# Mutating a minibinder against a Haloferax DUF7344 domain-containing protein

Target sequence: MSTFDVPSSQQEPDRIGELCDVIAKQRRRHVLYSLRDADEATVAVERLVQSLVERTGDETARVEQRLHHVSLPKLVAAGVIEHDRRSGCVRYRPTRLLEQLLEQVSALEERD

Starting binder sequence: DLKDEFVKYYLLIWYNSVMLPVMEAKGSGYSKEEIEETKEYLEKNIKKLKKVAKKIEEELKAN

Predicted structure:
Amino acid sequence: MSTFDVPSSQQEPDRIGELCDVIAKQRRRHVLYSLRDADEATVAVERLVQSLVERTGDETARVEQRLHHVSLPKLVAAGVIEHDRRSGCVRYRPTRLLEQLLEQVSALEERD
Amino acid sequence: DLKDEFVKYYLLIWYNSVMLPVMEAKGSGYSKEEIEETKEYLEKNIKKLKKVAKKIEEELKAN
């Protein structure tokens, strides 16, 4: 059984619930998977769009619209990414807890 | 969406089921009350997951 950092009961009670809500949405998972799989801490939005098109098969314009207007704002609000609109780049800000949760969901999705 | 809810409760169950033996370990610093609350929360999330799974099954049969 893997161990991981135990959050303080006083500082993190709502954080696990918030992360689970963020990860629950498939479109947000696709963004997080693309960022996790990138070799770089900072990813241009254009590359992220291309990765999402490959994962979903959706049209580029539709992917771009949803990314800019729905997914990125939600992920920024949850503190799991930073979005620099001047450079058009996204910076991935995972914690160990976030990555452990993503691993569990990705394993679940691979089981059929 | 029901699939979103399923993933949410699945993750909460996984997290708390991993945490429970850590909380029960010698020297962990967790009180008996905190451990019992975690057990109750785990049971509640399992019941919610079962309800969501049942609804998903019903929607598949309706289609």
């Amino acid at each position: 059984m893997s161990t991981f950092d135990v959050p303080s009961s006083q500082q993190e009670p709502d954080r696990i619930g918030e992360l689970c809500d963020v990860i629950a949405k498939q479109r947000r998972r696709h963004v997080l998977y693309s960022l996790r799989d990138a070799d770089e801490a900072t990813v241009a939005v254009e590359r992220l769009v291309q990765s999402l098109v490959e994962r979903t098969g959706d049209e580029t314009a539709r992917v771009e619209q949803r990314l800019h207007h729905v997914s990125l704002p939600k992920l920024v609000a949850a503190g799991v990414i930073e979005h620099d609109r001047r450079s058009g780049c996204v910076r991935y800000r995972p914690t160990r807890l976030l990555e452990q949760l993503l691993e569990q969901v990705s394993a679940l999705e691979e089981r059929d | 969406d029901l699939k979103d809810e399923f993933v949410k409760y699945y993750l909460l169950i996984w997290y708390n089921s991993v945490m429970l033996p850590v909380m029960e370990a010698k020297g962990s610093g967790y009180s008996k009350e905190e451990i019992e609350e975690t057990k109750e929360y785990l049971e509640k999330n399992i019941k919610k997951l079962k309800k969501v799974a049942k609804k998903i099954e019903e929607e598949l049969k309706a289609n």

All structures and changes in binding described here are computed predictions, not measurements.

## Binder helix 1 against the target helices

Trial 1 pairs K8S with W14F, both on the binder's first helix. In the starting design, which is the first parent, K8 forms a salt bridge with target D21, while W14 lies against target Q100, L101 and Q104 and hydrogen-bonds to that Q104. The pair is flagged as probably far looser than the parent.

The variant has no reliable placement on the target, so there are no new contacts to read. Phenylalanine is smaller than tryptophan and lacks its ring NH, and serine is short and a poor helix former. Either mutation could be responsible, and neither is kept.

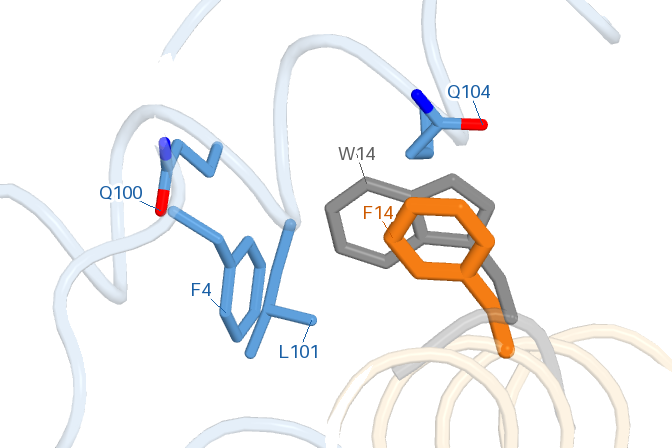
W14F near target F4, Q100, L101 and Q104, with the old side chain in gray, the new one in orange and target residues in blue. The close-ups each come from a single predicted structure, whose polar contacts are dashed; only those that persist from model to model count as bonds in the text.

Trial 2 combines K8V with L11F. Binder K8 pairs with target D21, and binder L11 sits in a hydrophobic patch formed by target C20, I23, L101 and V105. With these mutations, the binder's predicted hold on the target loosens sharply.

No dependable complex emerges. A rigid ring may be too bulky for a patch that accommodates leucine, although valine, which sits less comfortably in a helix than lysine, may share the blame. The parent stays.

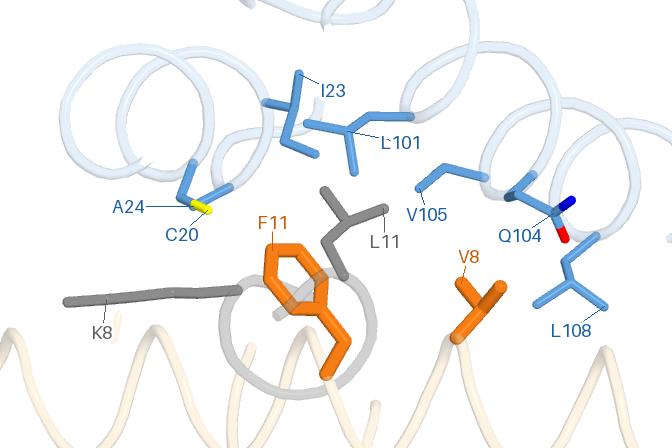
L11F and K8V, with target C20, I23, A24, L101, Q104, V105 and L108.

Trial 3 makes the single mutation W14Q, replacing the ring that covers target Q100, L101 and Q104. Introducing W14Q is expected to lower binding greatly.

Again the binder cannot be placed with confidence. Glutamine can still donate a hydrogen bond, so the result suggests that the broad nonpolar face of tryptophan is an important part of its contribution. W14 stays.

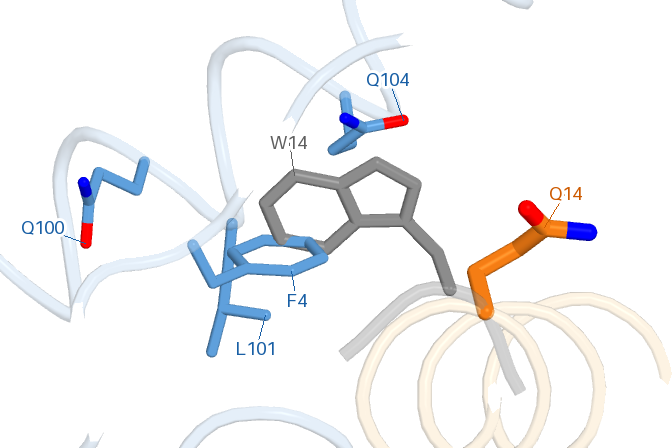
W14Q, with target F4, Q100, L101 and Q104.

Trial 4 makes Y10Q and L12R. These binder residues flank L11, with Y10 resting on target L108 and L12 on target I16 and C20. Compared with the parent, the two mutations produce much looser modelled binding.

The bound arrangement is too uncertain to interpret. Both mutations put polar side chains against nonpolar target surface, which plausibly weakens the edges of the interface, but their effects cannot be separated. Both are dropped.

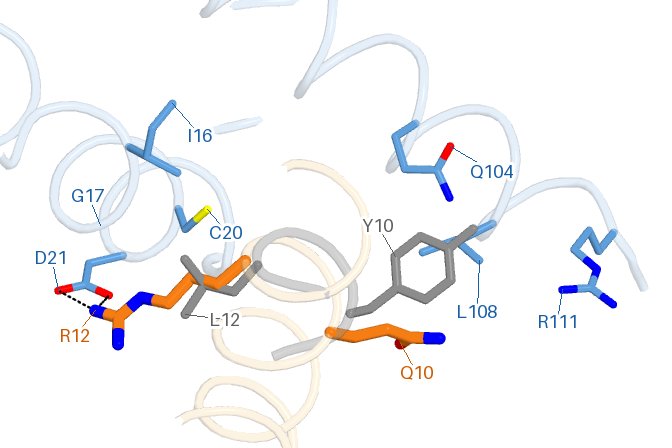
L12R and Y10Q, with target residues including I16, C20 and L108.

Trial 5 tests V7M, where the binder's valine touches target A24 and V105. The variant gives a predicted loss of affinity.

Methionine reaches the same two residues, and farther away binder Y30 loses contact with target V6. The local contacts do not explain the loss, though a long, flexible side chain may fit this spot less well than a compact, branched one. The starting design remains the parent.

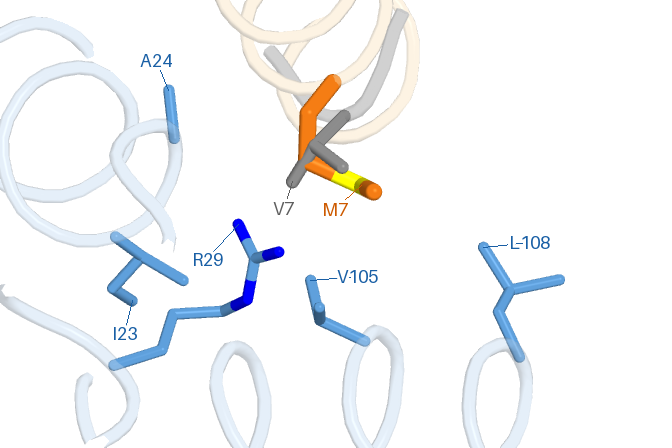
V7M, with target I23, A24, R29, V105 and L108.

## The target's N-terminal loop and the adjoining helix

Trial 6 makes V18Q. The binder's valine lies against F4 in the target's N-terminal loop. Bearing this substitution, the binder is predicted to bind more strongly.

Q18 still meets target F4, while binder Y30 gives up both its contact with target V6 and its hydrogen bond to the backbone of target P7. These changes do not account for the gain. Possibly glutamine suits a partly exposed site, laying its methylene groups on the ring and leaving its amide in water. V18Q joins the parent.

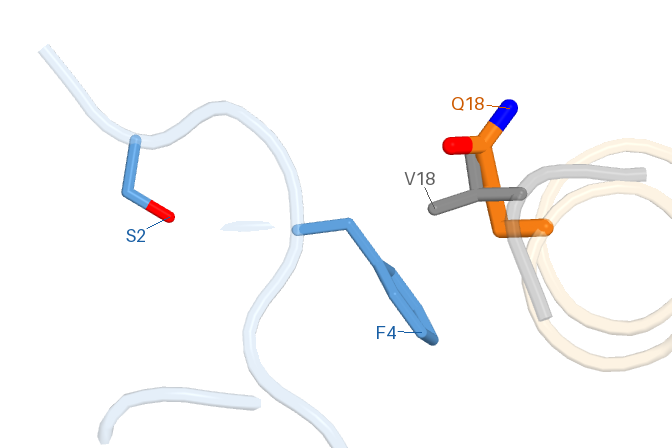
V18Q, with target S2 and F4.

Trial 7 tries N16Y at a binder asparagine that has no consistent contact with the target. It is flagged as probably indistinguishable from the parent.

The tyrosine reaches target I16, and binder Y30 recovers its hydrogen bond to the backbone of target P7. These additions may be too exposed to contribute much, and the mutation is not kept.

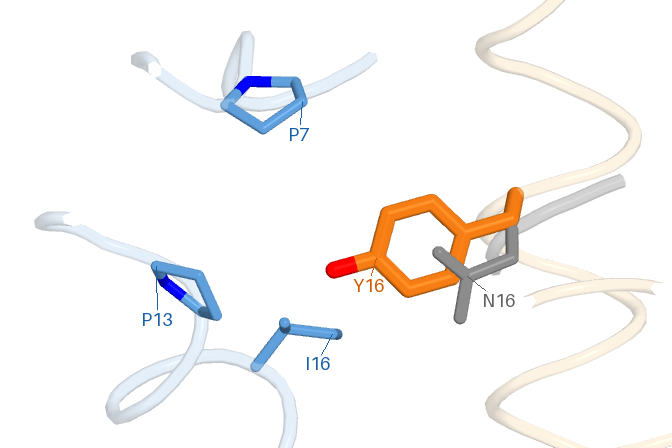
N16Y, with target P7, P13 and I16.

Trial 8 makes K8Y, replacing the lysine that forms the salt bridge with target D21. With K8Y, the binder's computed hold on the target tightens.

The tyrosine lies against target D21 and also covers target C20. A ring spread over the helix surface appears to be worth more here than a charge pair, whose attraction is partly offset by the cost of shedding water. This also suggests that the missing salt bridge does not by itself explain trials 1 and 2. The parent now carries K8Y and V18Q.

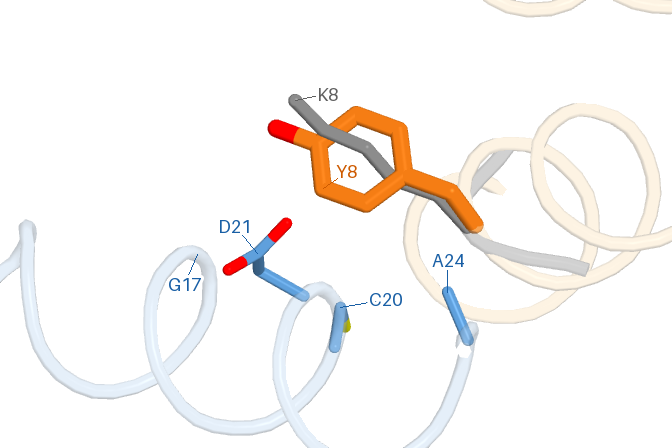
K8Y, with target G17, C20, D21 and A24.

Trial 9 repeats N16Y on this new parent, in which the asparagine still has no steady partner. Introducing it is predicted to leave binding about where it is.

As before, the ring settles on target I16 with no clear benefit, so an added contact need not mean added affinity. The binder keeps N16.

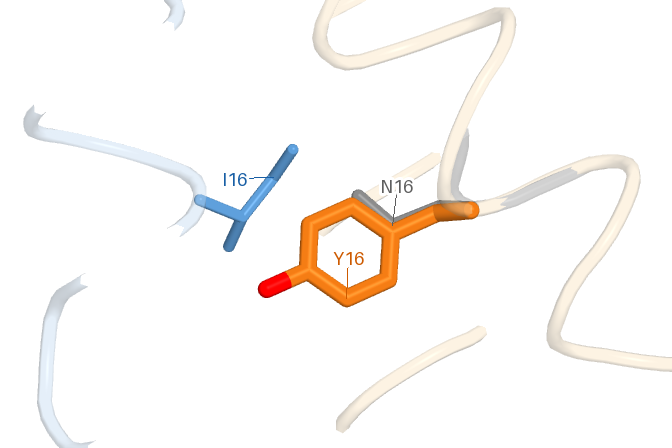
N16Y, with target I16.

## The hydrophobic patch around target V105

Trial 10 makes L11E, at the leucine surrounded by target C20, I23, L101 and V105. Compared with the parent, L11E produces far looser predicted binding.

The binder adopts a different pose, in which E11 touches target L108 and forms a salt bridge with target R111. Burying a carboxylate in the original patch is probably too costly, and the new charge pair does not appear to replace the lost packing. L11 is retained.

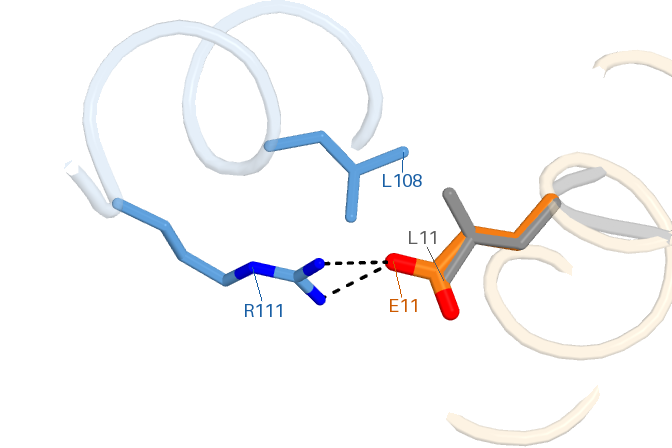
L11E, with the old binder laid onto the new pose beside target L108 and R111.

Trial 11 combines V7I with Y41R. Binder V7 contacts target A24 and V105, while Y41, on the binder's second helix, has no lasting contact with the target. The variant gives a predicted gain in affinity.

I7 keeps the valine's partners, and R41 only grazes target Q10 and P13. Elsewhere, binder Y8 gains contact with target G17, binder L12 with target I16, and binder Y15 with target Q10. Unlike methionine, isoleucine adds bulk while keeping valine's branched shape, which may seat the helix more snugly. Arginine could also help against this acidic target, so neither mutation can take the credit alone. Both are carried forward.

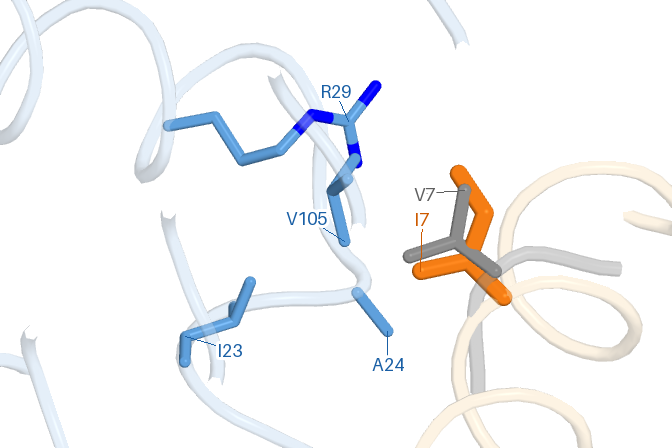
V7I, with target I23, A24, R29 and V105.

## The edges of the interface and binder helix 2

Trial 12 makes Y10F, removing the hydroxyl from the binder ring that rests on target L108. Bearing Y10F, the binder is expected to bind with about the same strength.

Phenylalanine keeps target L108 and adds target Q104, and binder K3 forms a salt bridge with target E109. The ring seems to do the work at this position, with the hydroxyl dispensable. The parent is unchanged.

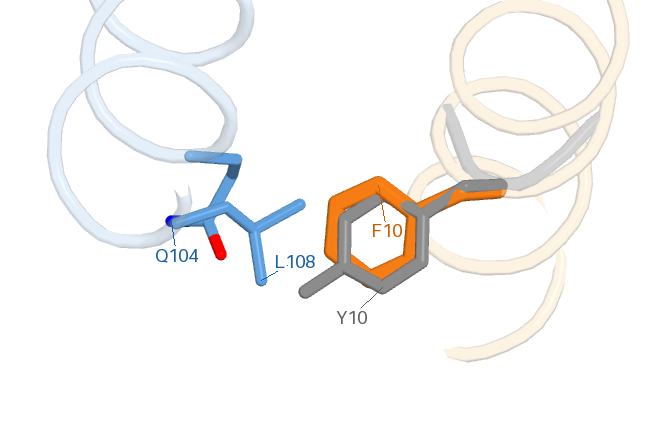
Y10F, with target Q104 and L108.

Trial 13 tests D4E. The binder's aspartate lies against target A24 and K25 and forms a salt bridge with the lysine. D4E is flagged as probably on a par with the parent.

Glutamate preserves all of these interactions, although binder Y15 loses touch with target F4. The flexible lysine can presumably accommodate an acid of either length. D4 stays.

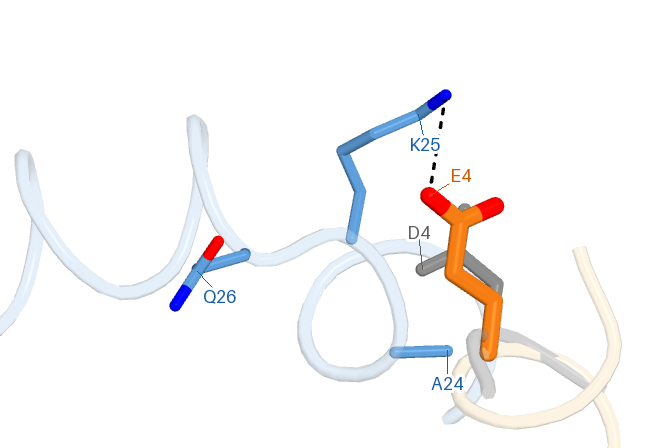
D4E, with target A24, K25 and Q26.

Trial 14 puts Y10F and N16Y together. In the parent, Y10 rests on target L108 and N16 just brushes target Q10. With both mutations, the binder's modelled hold is essentially unchanged.

F10 again meets target Q104 and L108, and Y16 makes only glancing contact with target P13 and I16. Binder Y15 loses its contacts with target Q10 and Q11, including a hydrogen bond to the Q11 backbone. Small gains and losses may cancel, and neither mutation is adopted.

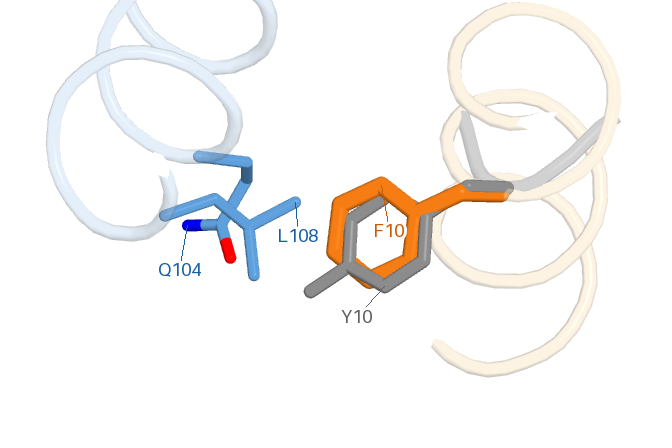
Y10F, beside target Q104 and L108.

Trial 15 makes K44E, reversing the charge of a residue on binder helix 2 that has no regular target contact. Introducing K44E is predicted to leave binding intact.

The glutamate finds no partner either, and binder Y15 loses contact with target Q10. The position is probably too remote for its charge to matter much. K44 stays.

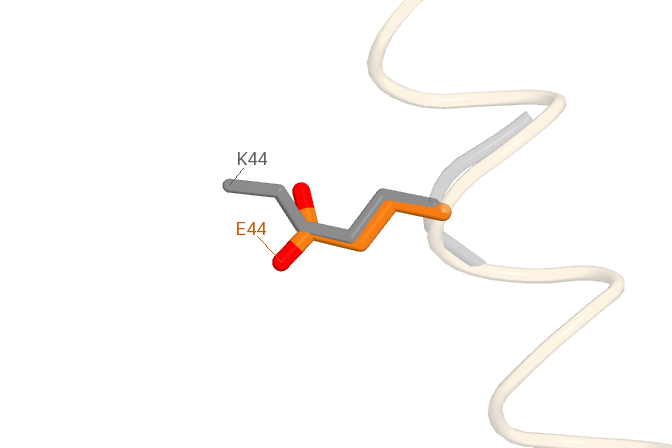
K44E, with no target residue close enough to be drawn.

Trial 16 pairs Y8Q with Q18W. Binder Y8 covers target G17, C20 and D21, and binder Q18 lies on target F4. Compared with the parent, the pair produces much looser computed binding.

Q8 touches target A24 in place of the tyrosine's partners, and W18, despite its size, hardly reaches target F4. Binder I7 loses target A24, and binder Y15 loses target Q10 and its hydrogen bond to the backbone of target Q11. A new salt bridge from binder K3 to target E109 and a hydrogen bond from binder Y10 to target Q104 do not compensate. Losing the ring at position 8 is a plausible cause, but a poorly fitting tryptophan could contribute too. Both mutations are dropped.

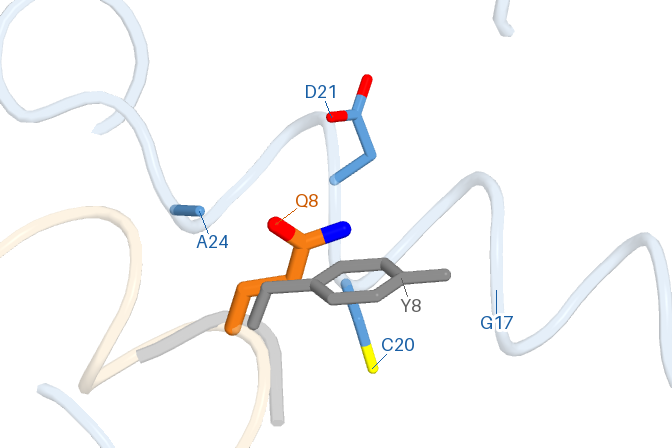
Y8Q, with target G17, C20, D21 and A24.

## The whole interface

The best design is the one from trial 11, carrying V7I, K8Y, V18Q and Y41R. It is predicted to bind far better than the starting design, and its interface is modelled with confidence.

Final binder sequence: DLKDEFIYYYLLIWYNSQMLPVMEAKGSGYSKEEIEETKERLEKNIKKLKKVAKKIEEELKAN

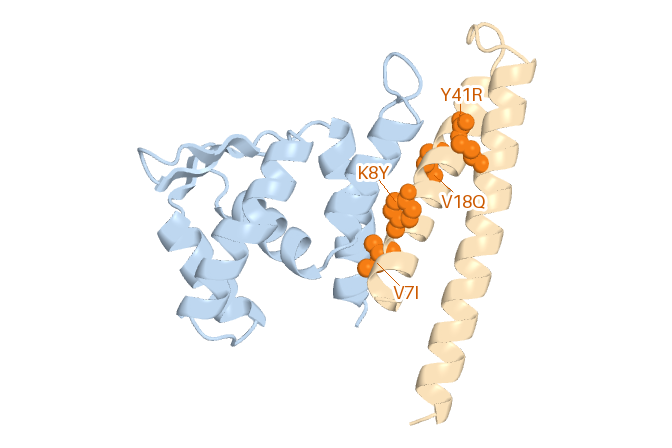
The whole final complex, with the target in pale blue, the binder in pale orange and side chains that differ from the start as orange spheres.

The predictions favor a binder helix that presents a mostly hydrophobic and aromatic face to the target's helices. At its center, they favor leucine at position 11 for target C20, I23, L101 and V105, and tryptophan at 14 for target F4, Q100, L101 and Q104. Beside these, position 7 appears to suit a branched aliphatic residue, and position 8 does better with tyrosine than with a salt-bridging lysine.

At the edges, binder position 10 accepts tyrosine or phenylalanine against target L108, and position 4 accepts either acid beside target K25. Glutamine is favored over valine at 18, next to target F4. Binder L12 covers target I16 and C20, while binder Y15, M19, V22, M23, Y30 and T38 engage the target's N-terminal loop, though none of these is tested alone.

The predictions argue against a negative charge at binder position 11, glutamine at 14 and methionine at 7. Less certainly, because the mutations come in pairs, they disfavor phenylalanine at 11 or 14, polar replacements at 10 and 12, serine, valine or glutamine at 8, and tryptophan at 18. A ring at 16 or a charge reversal at 44 brings no predicted benefit, and new salt bridges at the rim do not make up for disturbed packing at the center.